# Nanobody variants against an Hcp1 family effector

The target was an Hcp1 family type VI secretion system effector.

Target sequence: MAFDMHLKFGSGDVEIKGASNHAKHKDQVPIIAWSWGTSNTGNLHTGAGYAAGGKANVKDISITKYVDSCSNALLNACCTGARVDSATLYVTNATGEQSDYVTIELSEGVMITSVSTGGSGGEDRLTENVTLHFGKFKYSFQPQDDKGKKQGGTKDFTFNMQEVKKS

Starting nanobody (numbered sequentially, not by an antibody scheme): QVQLVESGGGLVQPGGSLRLSCAASGFSVGRYNMTWVRQAPGKGPEWIAVIYRLGQIERTDSTKGRFTISRDNAKNTLYLQMTSLKPEDTALYYCAKLLVTNYGNDIAYRGPGTQVTVSS

Modelled complex:
Amino acid sequence: MAFDMHLKFGSGDVEIKGASNHAKHKDQVPIIAWSWGTSNTGNLHTGAGYAAGGKANVKDISITKYVDSCSNALLNACCTGARVDSATLYVTNATGEQSDYVTIELSEGVMITSVSTGGSGGEDRLTENVTLHFGKFKYSFQPQDDKGKKQGGTKDFTFNMQEVKKS
Amino acid sequence: QVQLVESGGGLVQPGGSLRLSCAASGFSVGRYNMTWVRQAPGKGPEWIAVIYRLGQIERTDSTKGRFTISRDNAKNTLYLQMTSLKPEDTALYYCAKLLVTNYGNDIAYRGPGTQVTVSS
């Protein structure tokens, strides 16, 4: 199963238009790799250390993309603090119906926390890594059969780090 | 609703000083990139200075360091301190909230402006 991956930026103090010509993801940012995760410190020890109580850590999302016309907006936002209200990562089945398989909706503010640009003399295109920090996420998964056809309803989980921090 | 209201303009002699204020409502000036722009009669708009959300300041070379942008987040107010004023500084001065695009900074919202006239 092959996937097309896109990042859609919402509105805010920066307007980011990507290079995608995909029928369902026009003007979104095509991405070639992403990584993301959460962790918890875990605290099952009796009595001692209960003040720490196990704490969820939600990592920034890391994406890799080719350098393109939106790279300047991303650098500007990172350096100046301009941000968007939301962003959505789409992992879309590249075959058949081209339906969304995984989506990660970021909200309650999205900051560009790093832009790392690099290249090699032997490479055809420059790439860059971009990290996103956010206040809230919704992870959604659409079950699909081996041919990419939807099977049942979407499954999701939402977590708001802003409410936990009371900021 | 976003509002920006400038004040502090007026008639001043060459060499004088003025402090322009831009009172904001509907948003916090400390959370956004903010700028001062001027427009002289018969000319297009000229960017003067910007203060970024993270606090960095950039100024146009054309004023040669005579104008300083600042903000007071507690009062939700942006300022432009102008010194050593010259007749060529005569213009309508307005503040604006910026939008970052692929092509640079654009104006998302501006105020009506305050007139500065430098004349002997």

All structures and outcomes here came from a prediction model, and no binding was measured.

## 1. Asn102Ile

The first variant replaced Asn102, in the binder's CDR3, with a branched hydrophobic residue. The starting design could not be placed reliably on the target, so the asparagine had no assignable contacts. Predicted affinity fell. The variant's placement was also uncertain, leaving no structural explanation.

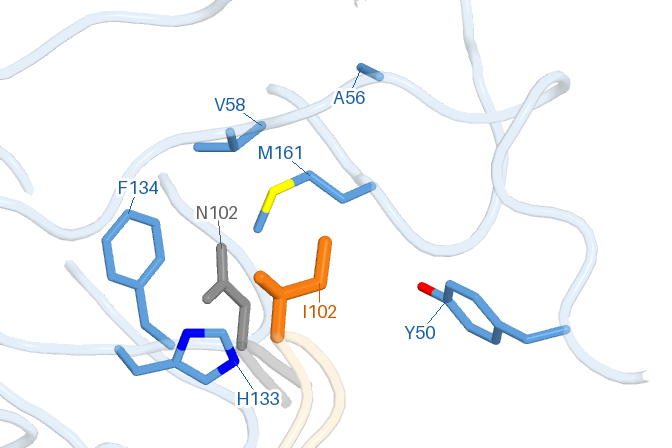
Asn102Ile, with the earlier binder superposed on the variant's pose, showing the old side chain in gray, the new one in orange and target residues including Tyr50, Val58 and Phe134 in blue. In every panel, a dashed line is a polar contact in that particular model; the text follows the consensus of the predictions, so the two can differ.

## 2. Tyr52Arg

Again from the starting design, the aromatic Tyr52 of CDR2, whose partners were unknown, became a long, positively charged arginine. The change was predicted to diminish binding and was dropped. With no dependable complex, the loss of the ring could not be separated from the arrival of the charge.

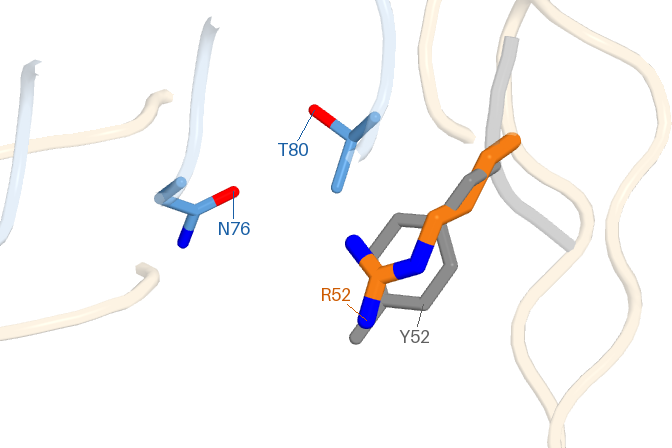
Tyr52Arg beside target residues Asn76 and Thr80.

## 3. Thr101Val

This change exchanged the hydroxyl of CDR3 Thr101, also without defined contacts, for a methyl group while keeping nearly the same shape. The modelled interaction got weaker. The hydroxyl may have mattered, but the binder's position was too doubtful to show how.

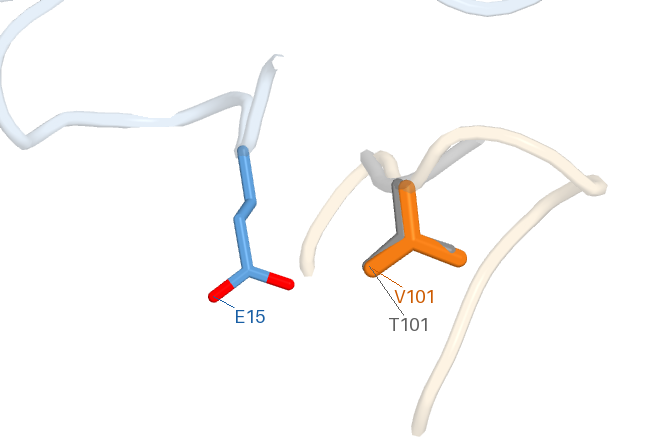
Thr101Val with Glu15 of the target.

## 4. Asn102Asp

Back at position 102, its surroundings still undefined, aspartate kept the outline of asparagine but turned the amide into a carboxylate. The result was a predicted loss. Aspartate adds charge and lacks a side-chain hydrogen-bond donor, though no trustworthy pose emerged to implicate either.

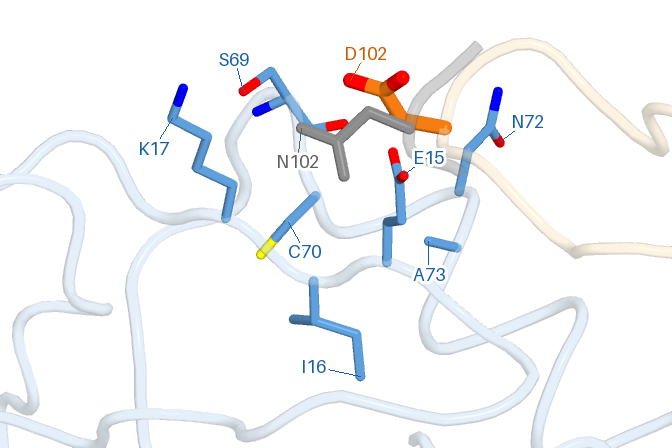
Asn102Asp among target residues including Glu15, Lys17, Ser69 and Cys70.

## 5. Asn102Ser

Serine put a shorter, neutral, polar side chain at the same CDR3 position. Predicted affinity fell relative to the starting design, and the docking stayed unresolved. Since isoleucine, aspartate and serine all fared worse, the position probably depended on both the reach and the amide of asparagine.

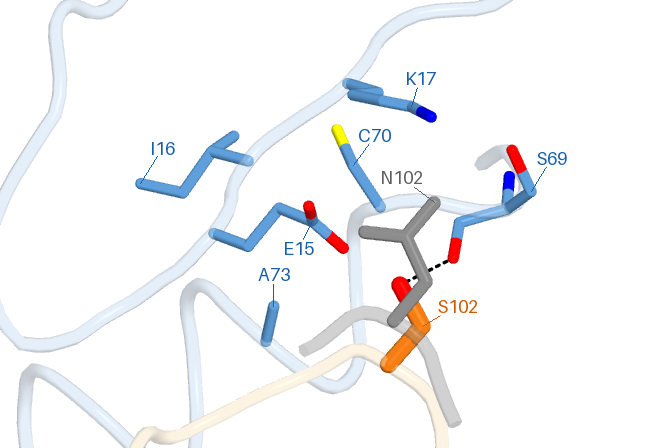
Asn102Ser with nearby target residues including Ile16, Lys17, Ser69 and Cys70.

## 6. Leu99Asp

Leu99 of CDR3, which had no known partners in the starting design, became a smaller, acidic aspartate. This weakened the modelled interaction. Removing hydrophobic surface was a plausible cause, but the variant offered no reliable contacts to check that against.

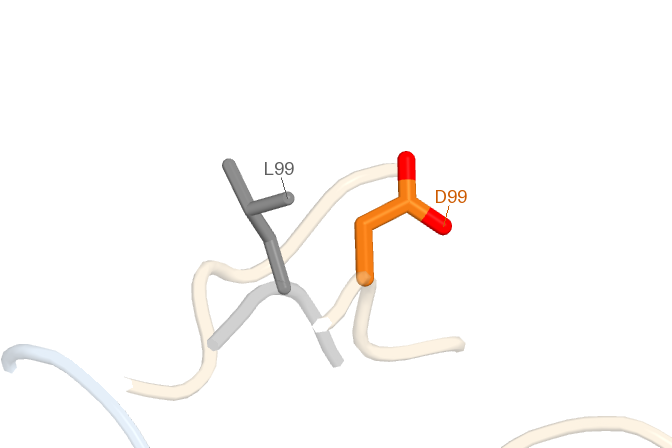
Leu99Asp, with the earlier binder superposed on the variant's pose and no target residue near enough to draw.

## 7. Val100Asn

The next residue along CDR3, Val100, likewise unplaced, was changed to a polar asparagine of similar size. Binding was predicted to diminish, so the starting design remained the best design so far. The complex was again too uncertain to supply a reason.

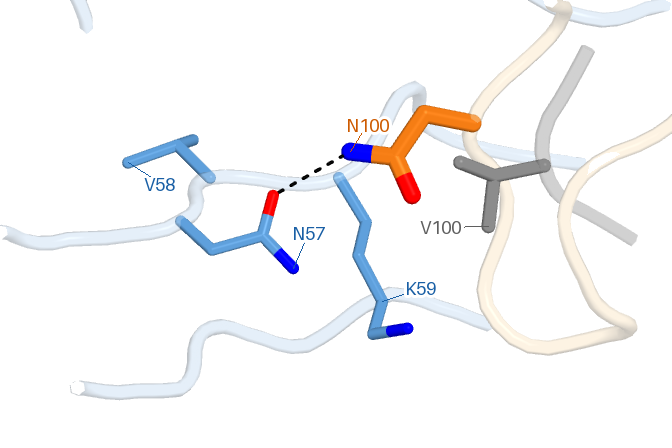
Val100Asn near target residues Asn57, Val58 and Lys59, with the earlier binder superposed on the variant's pose.

## 8. Leu98Ile

At Leu98, another CDR3 residue without assignable contacts, isoleucine moved the side-chain branch one carbon closer to the backbone. Predicted affinity rose sharply, and this variant became the best design so far.

The binder now had a well-defined position on the target, yet Ile98 itself only grazed the target's Asp13, far too little to explain the effect. A β-branched residue favors an extended backbone, so it may have set CDR3 in a shape that let its neighbors engage.

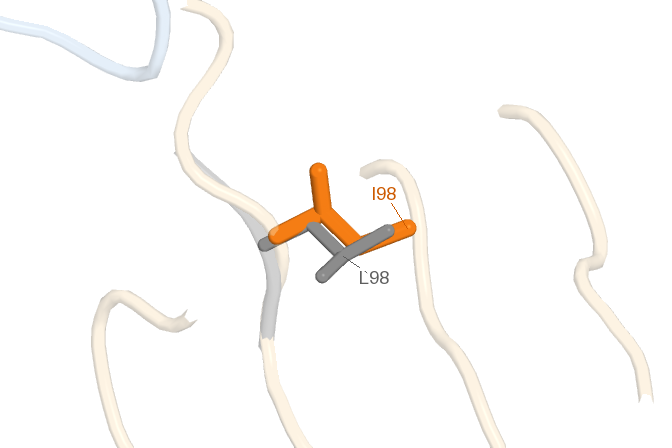
Leu98Ile, with no target residue within drawing distance.

## 9. Arg31Glu

With Ile98 in place, the charge at CDR1 position 31 was reversed. The original arginine made only glancing contact with the target's Asp13. The change was predicted to boost binding and was carried forward.

Glu31 formed a salt bridge with the target's Arg83, and its backbone hydrogen-bonded to the same residue. The likely reason was charge complementarity: an acid suited the neighborhood of Arg83 better than a second arginine did.

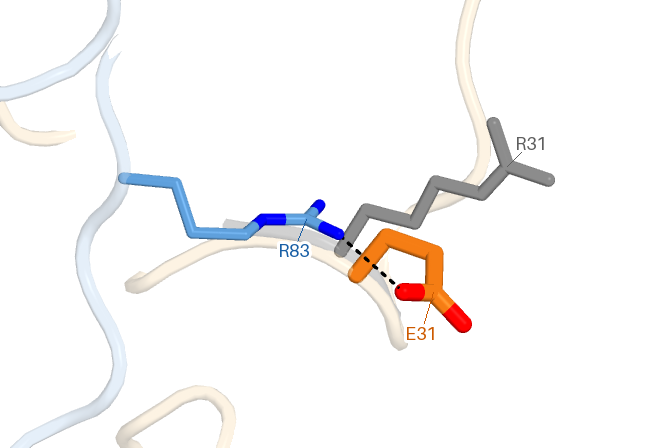
Arg31Glu and the target's Arg83.

## 10. Val100Glu

This variant put glutamate at position 100. In the best design so far, Val100 made backbone-to-backbone hydrogen bonds with the target's Asp13 and Glu15, and nestled against Val14 on that loop and Ala73 and Asn76 on a helix. The predicted loss was large, and valine stayed.

The binder could no longer be placed with confidence. A carboxylate would be costly to bury in this mostly nonpolar niche, and the two target acids nearby probably repelled it as well.

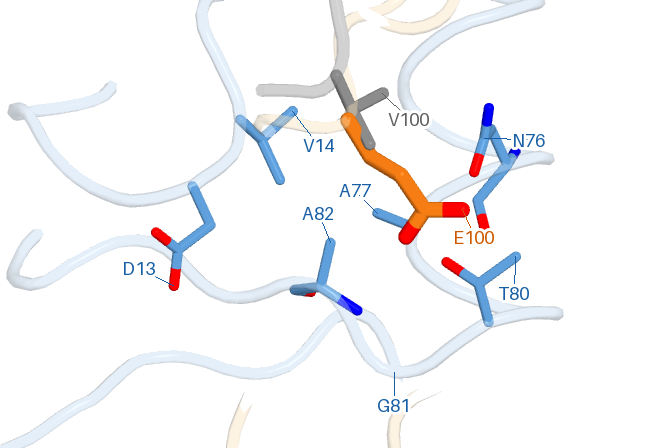
Val100Glu overlaid on the earlier design's pose, with target residues including Asp13, Val14, Asn76 and Ala77.

## 11. Tyr32His

Tyr32 in CDR1, which lay against the target's Asp13, was changed to histidine. The modelled interaction got stronger, and His32 joined Ile98 and Glu31 in the best design so far.

The histidine still rested on Asp13 and now also hydrogen-bonded to it, suggesting that the smaller ring brought a donor within reach of the acid. Elsewhere, the binder's Arg53 gained a hydrogen bond to the backbone of target Gly81, while Glu31 lost its backbone bond to target Arg83. Some of the benefit may therefore have come from a small resettling of the interface.

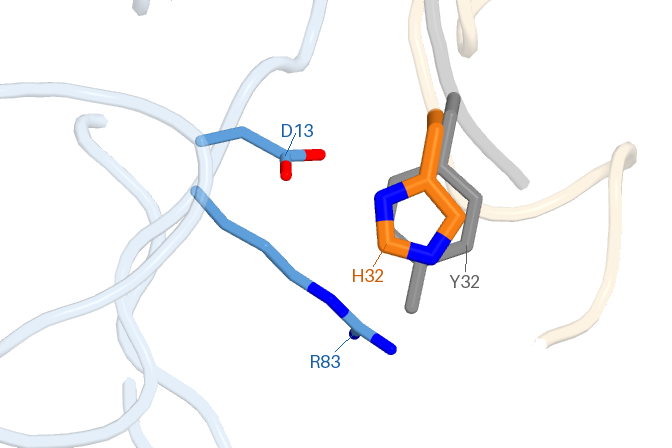
Tyr32His with target residues Asp13 and Arg83.

## 12. Leu99Gly

Glycine removed the side chain of CDR3 Leu99, which had stretched along Asp13, Val14 and Glu15 of the target loop. Predicted affinity fell steeply, and the change was discarded.

Gly99 kept only a faint contact with Asp13. The binder's Arg53 lost its hydrogen bond to the backbone of target Gly81 and came against target Met111, while binder Lys97 leaned on Asp13. Those new contacts apparently could not replace the leucine's cover of the loop, and glycine may also have loosened CDR3.

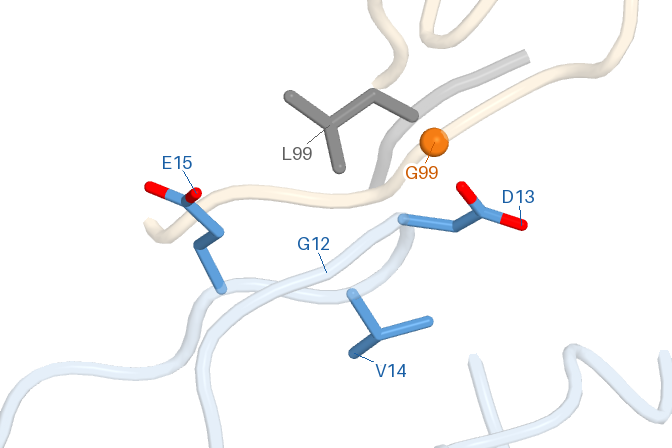
Leu99Gly alongside the target loop from Gly12 to Glu15.

## 13. Glu31Asp

The binder's Glu31, salt-bridged to the target's Arg83, was shortened by one methylene. Predicted affinity was essentially unchanged, and glutamate was retained. Asp31 made the same salt bridge, which suggested that the negative charge counted for more than the length of the side chain carrying it.

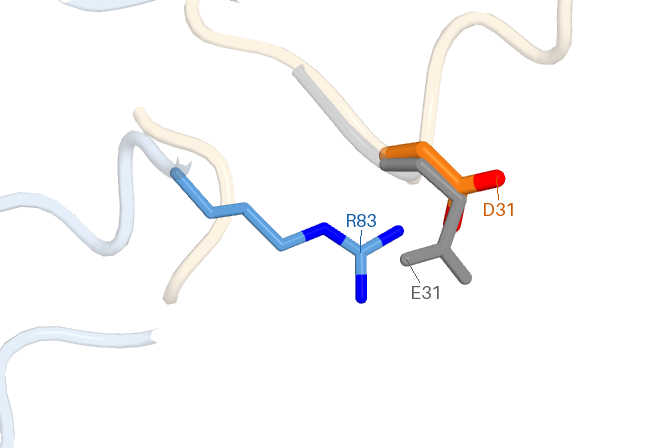
Glu31Asp next to Arg83 of the target.

## 14. Val100Ile

Isoleucine added one carbon to Val100, in its niche between the target's Val14, Ala73 and Asn76. The modelled interaction held about steady, so the best design so far kept valine.

Ile100 preserved those contacts and the main-chain hydrogen bonds to target Asp13 and Glu15, and it also reached target Ala77. The niche seemed to have room for a slightly larger β-branched hydrophobic residue without rewarding it.

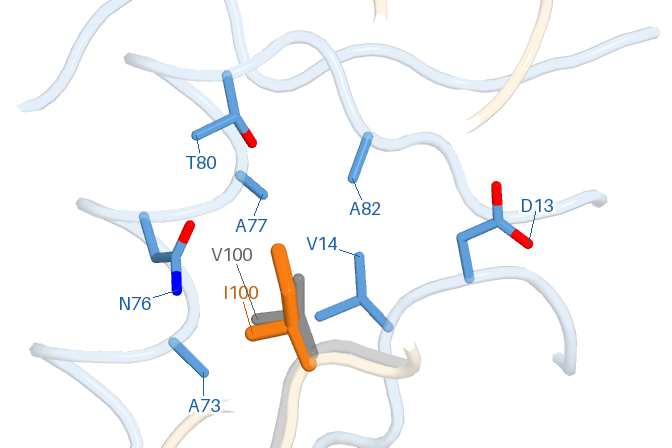
Val100Ile among target residues including Val14, Ala73, Asn76 and Ala77.

## 15. Thr101Trp

Thr101 of CDR3, which only brushed the target's Glu15 and Ala73, was replaced with tryptophan. The change was predicted to diminish binding severely and was not kept.

No reliable pose remained. The indole may have been too bulky for this stretch of the loop, but size could not be the whole story, since valine had also been a predicted loss in the starting design. A small, polar threonine perhaps supported the loop's conformation.

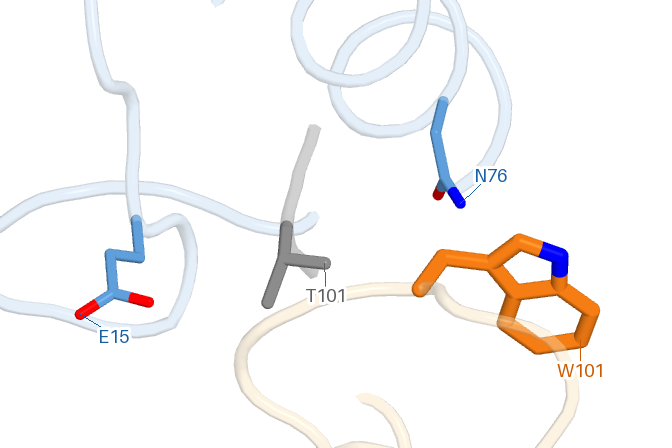
Thr101Trp overlaid on the earlier design's pose, with target residues Glu15 and Asn76.

## 16. Val100Asn

Asparagine was tried again at position 100, now in the design carrying Ile98, Glu31 and His32, where valine sat against the target's Val14, Ala73 and Asn76. The modelled interaction got weaker.

Asn100 kept these contacts and the main-chain bonds to target Asp13 and Glu15, and even added a hydrogen bond to the backbone of Ala73. Meanwhile, the binder's Arg53 lost its bond to the backbone of target Gly81. The new bond probably did not repay the cost of stripping water from an amide, consistent with a site that accepted valine and isoleucine but disfavored glutamate.

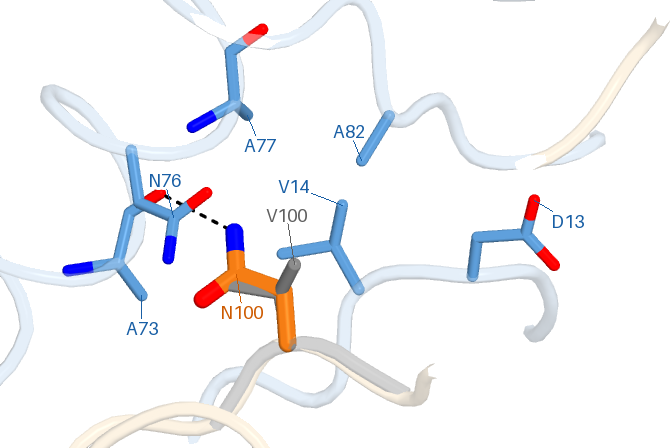
Val100Asn with target residues including Asp13, Val14, Ala73 and Asn76.

## The overall best design

The best design was variant 11, which combined Arg31Glu, Tyr32His and Leu98Ile. It showed a large predicted gain over the start, and its interface was modelled with confidence.

Final sequence: QVQLVESGGGLVQPGGSLRLSCAASGFSVGEHNMTWVRQAPGKGPEWIAVIYRLGQIERTDSTKGRFTISRDNAKNTLYLQMTSLKPEDTALYYCAKILVTNYGNDIAYRGPGTQVTVSS

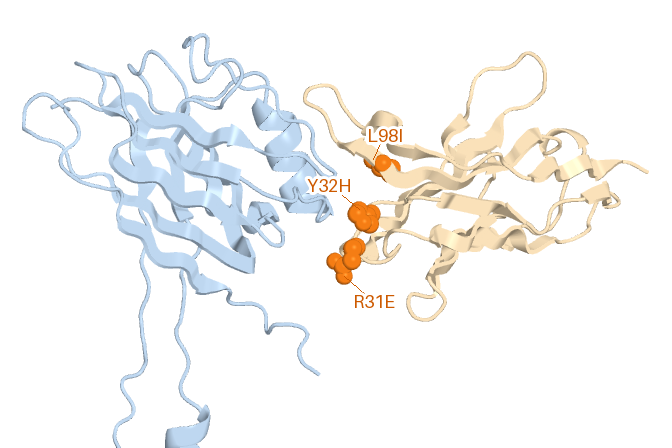
The whole final complex, with the target in pale blue, the binder in pale orange and the side chains of Glu31, His32 and Ile98 as orange spheres.

## What the predictions favored

The predictions favored a CDR3 that lay along the target's Asp13 to Glu15 loop, pairing backbones through position 100. That position needed a compact hydrophobic side chain, valine or isoleucine, while leucine at 99 covered the loop. Isoleucine was strongly preferred to leucine at 98, and threonine did best at 101, although both hardly met the target. Asn102 hydrogen-bonded to the backbone of target Lys17 and rested against Ser69 and Cys70, which may explain why its replacements fared worse in the starting design.

In CDR1, the preference was for an acid of either length at 31, facing target Arg83, and a histidine at 32 that hydrogen-bonded to target Asp13. In CDR2, Tyr52 lay against target Thr80, and the backbones of Arg53 and Leu54 bonded to that residue's main chain. The binder's Asn33 also hydrogen-bonded to Thr80, its Lys97 formed a salt bridge with Asp13, and its Asn105 hydrogen-bonded to target Asn76. Positions 33, 53, 54, 97 and 105 were never varied, so their preferences remained untested.

The changes to avoid, by these predictions, were a polar or charged residue at 100, glycine or aspartate at 99, tryptophan or valine at 101, loss of the amide at 102, and arginine at 31 or 52. An added contact or hydrogen bond did not by itself raise predicted affinity: the side chain also had to suit the charge and polarity of the surface it faced.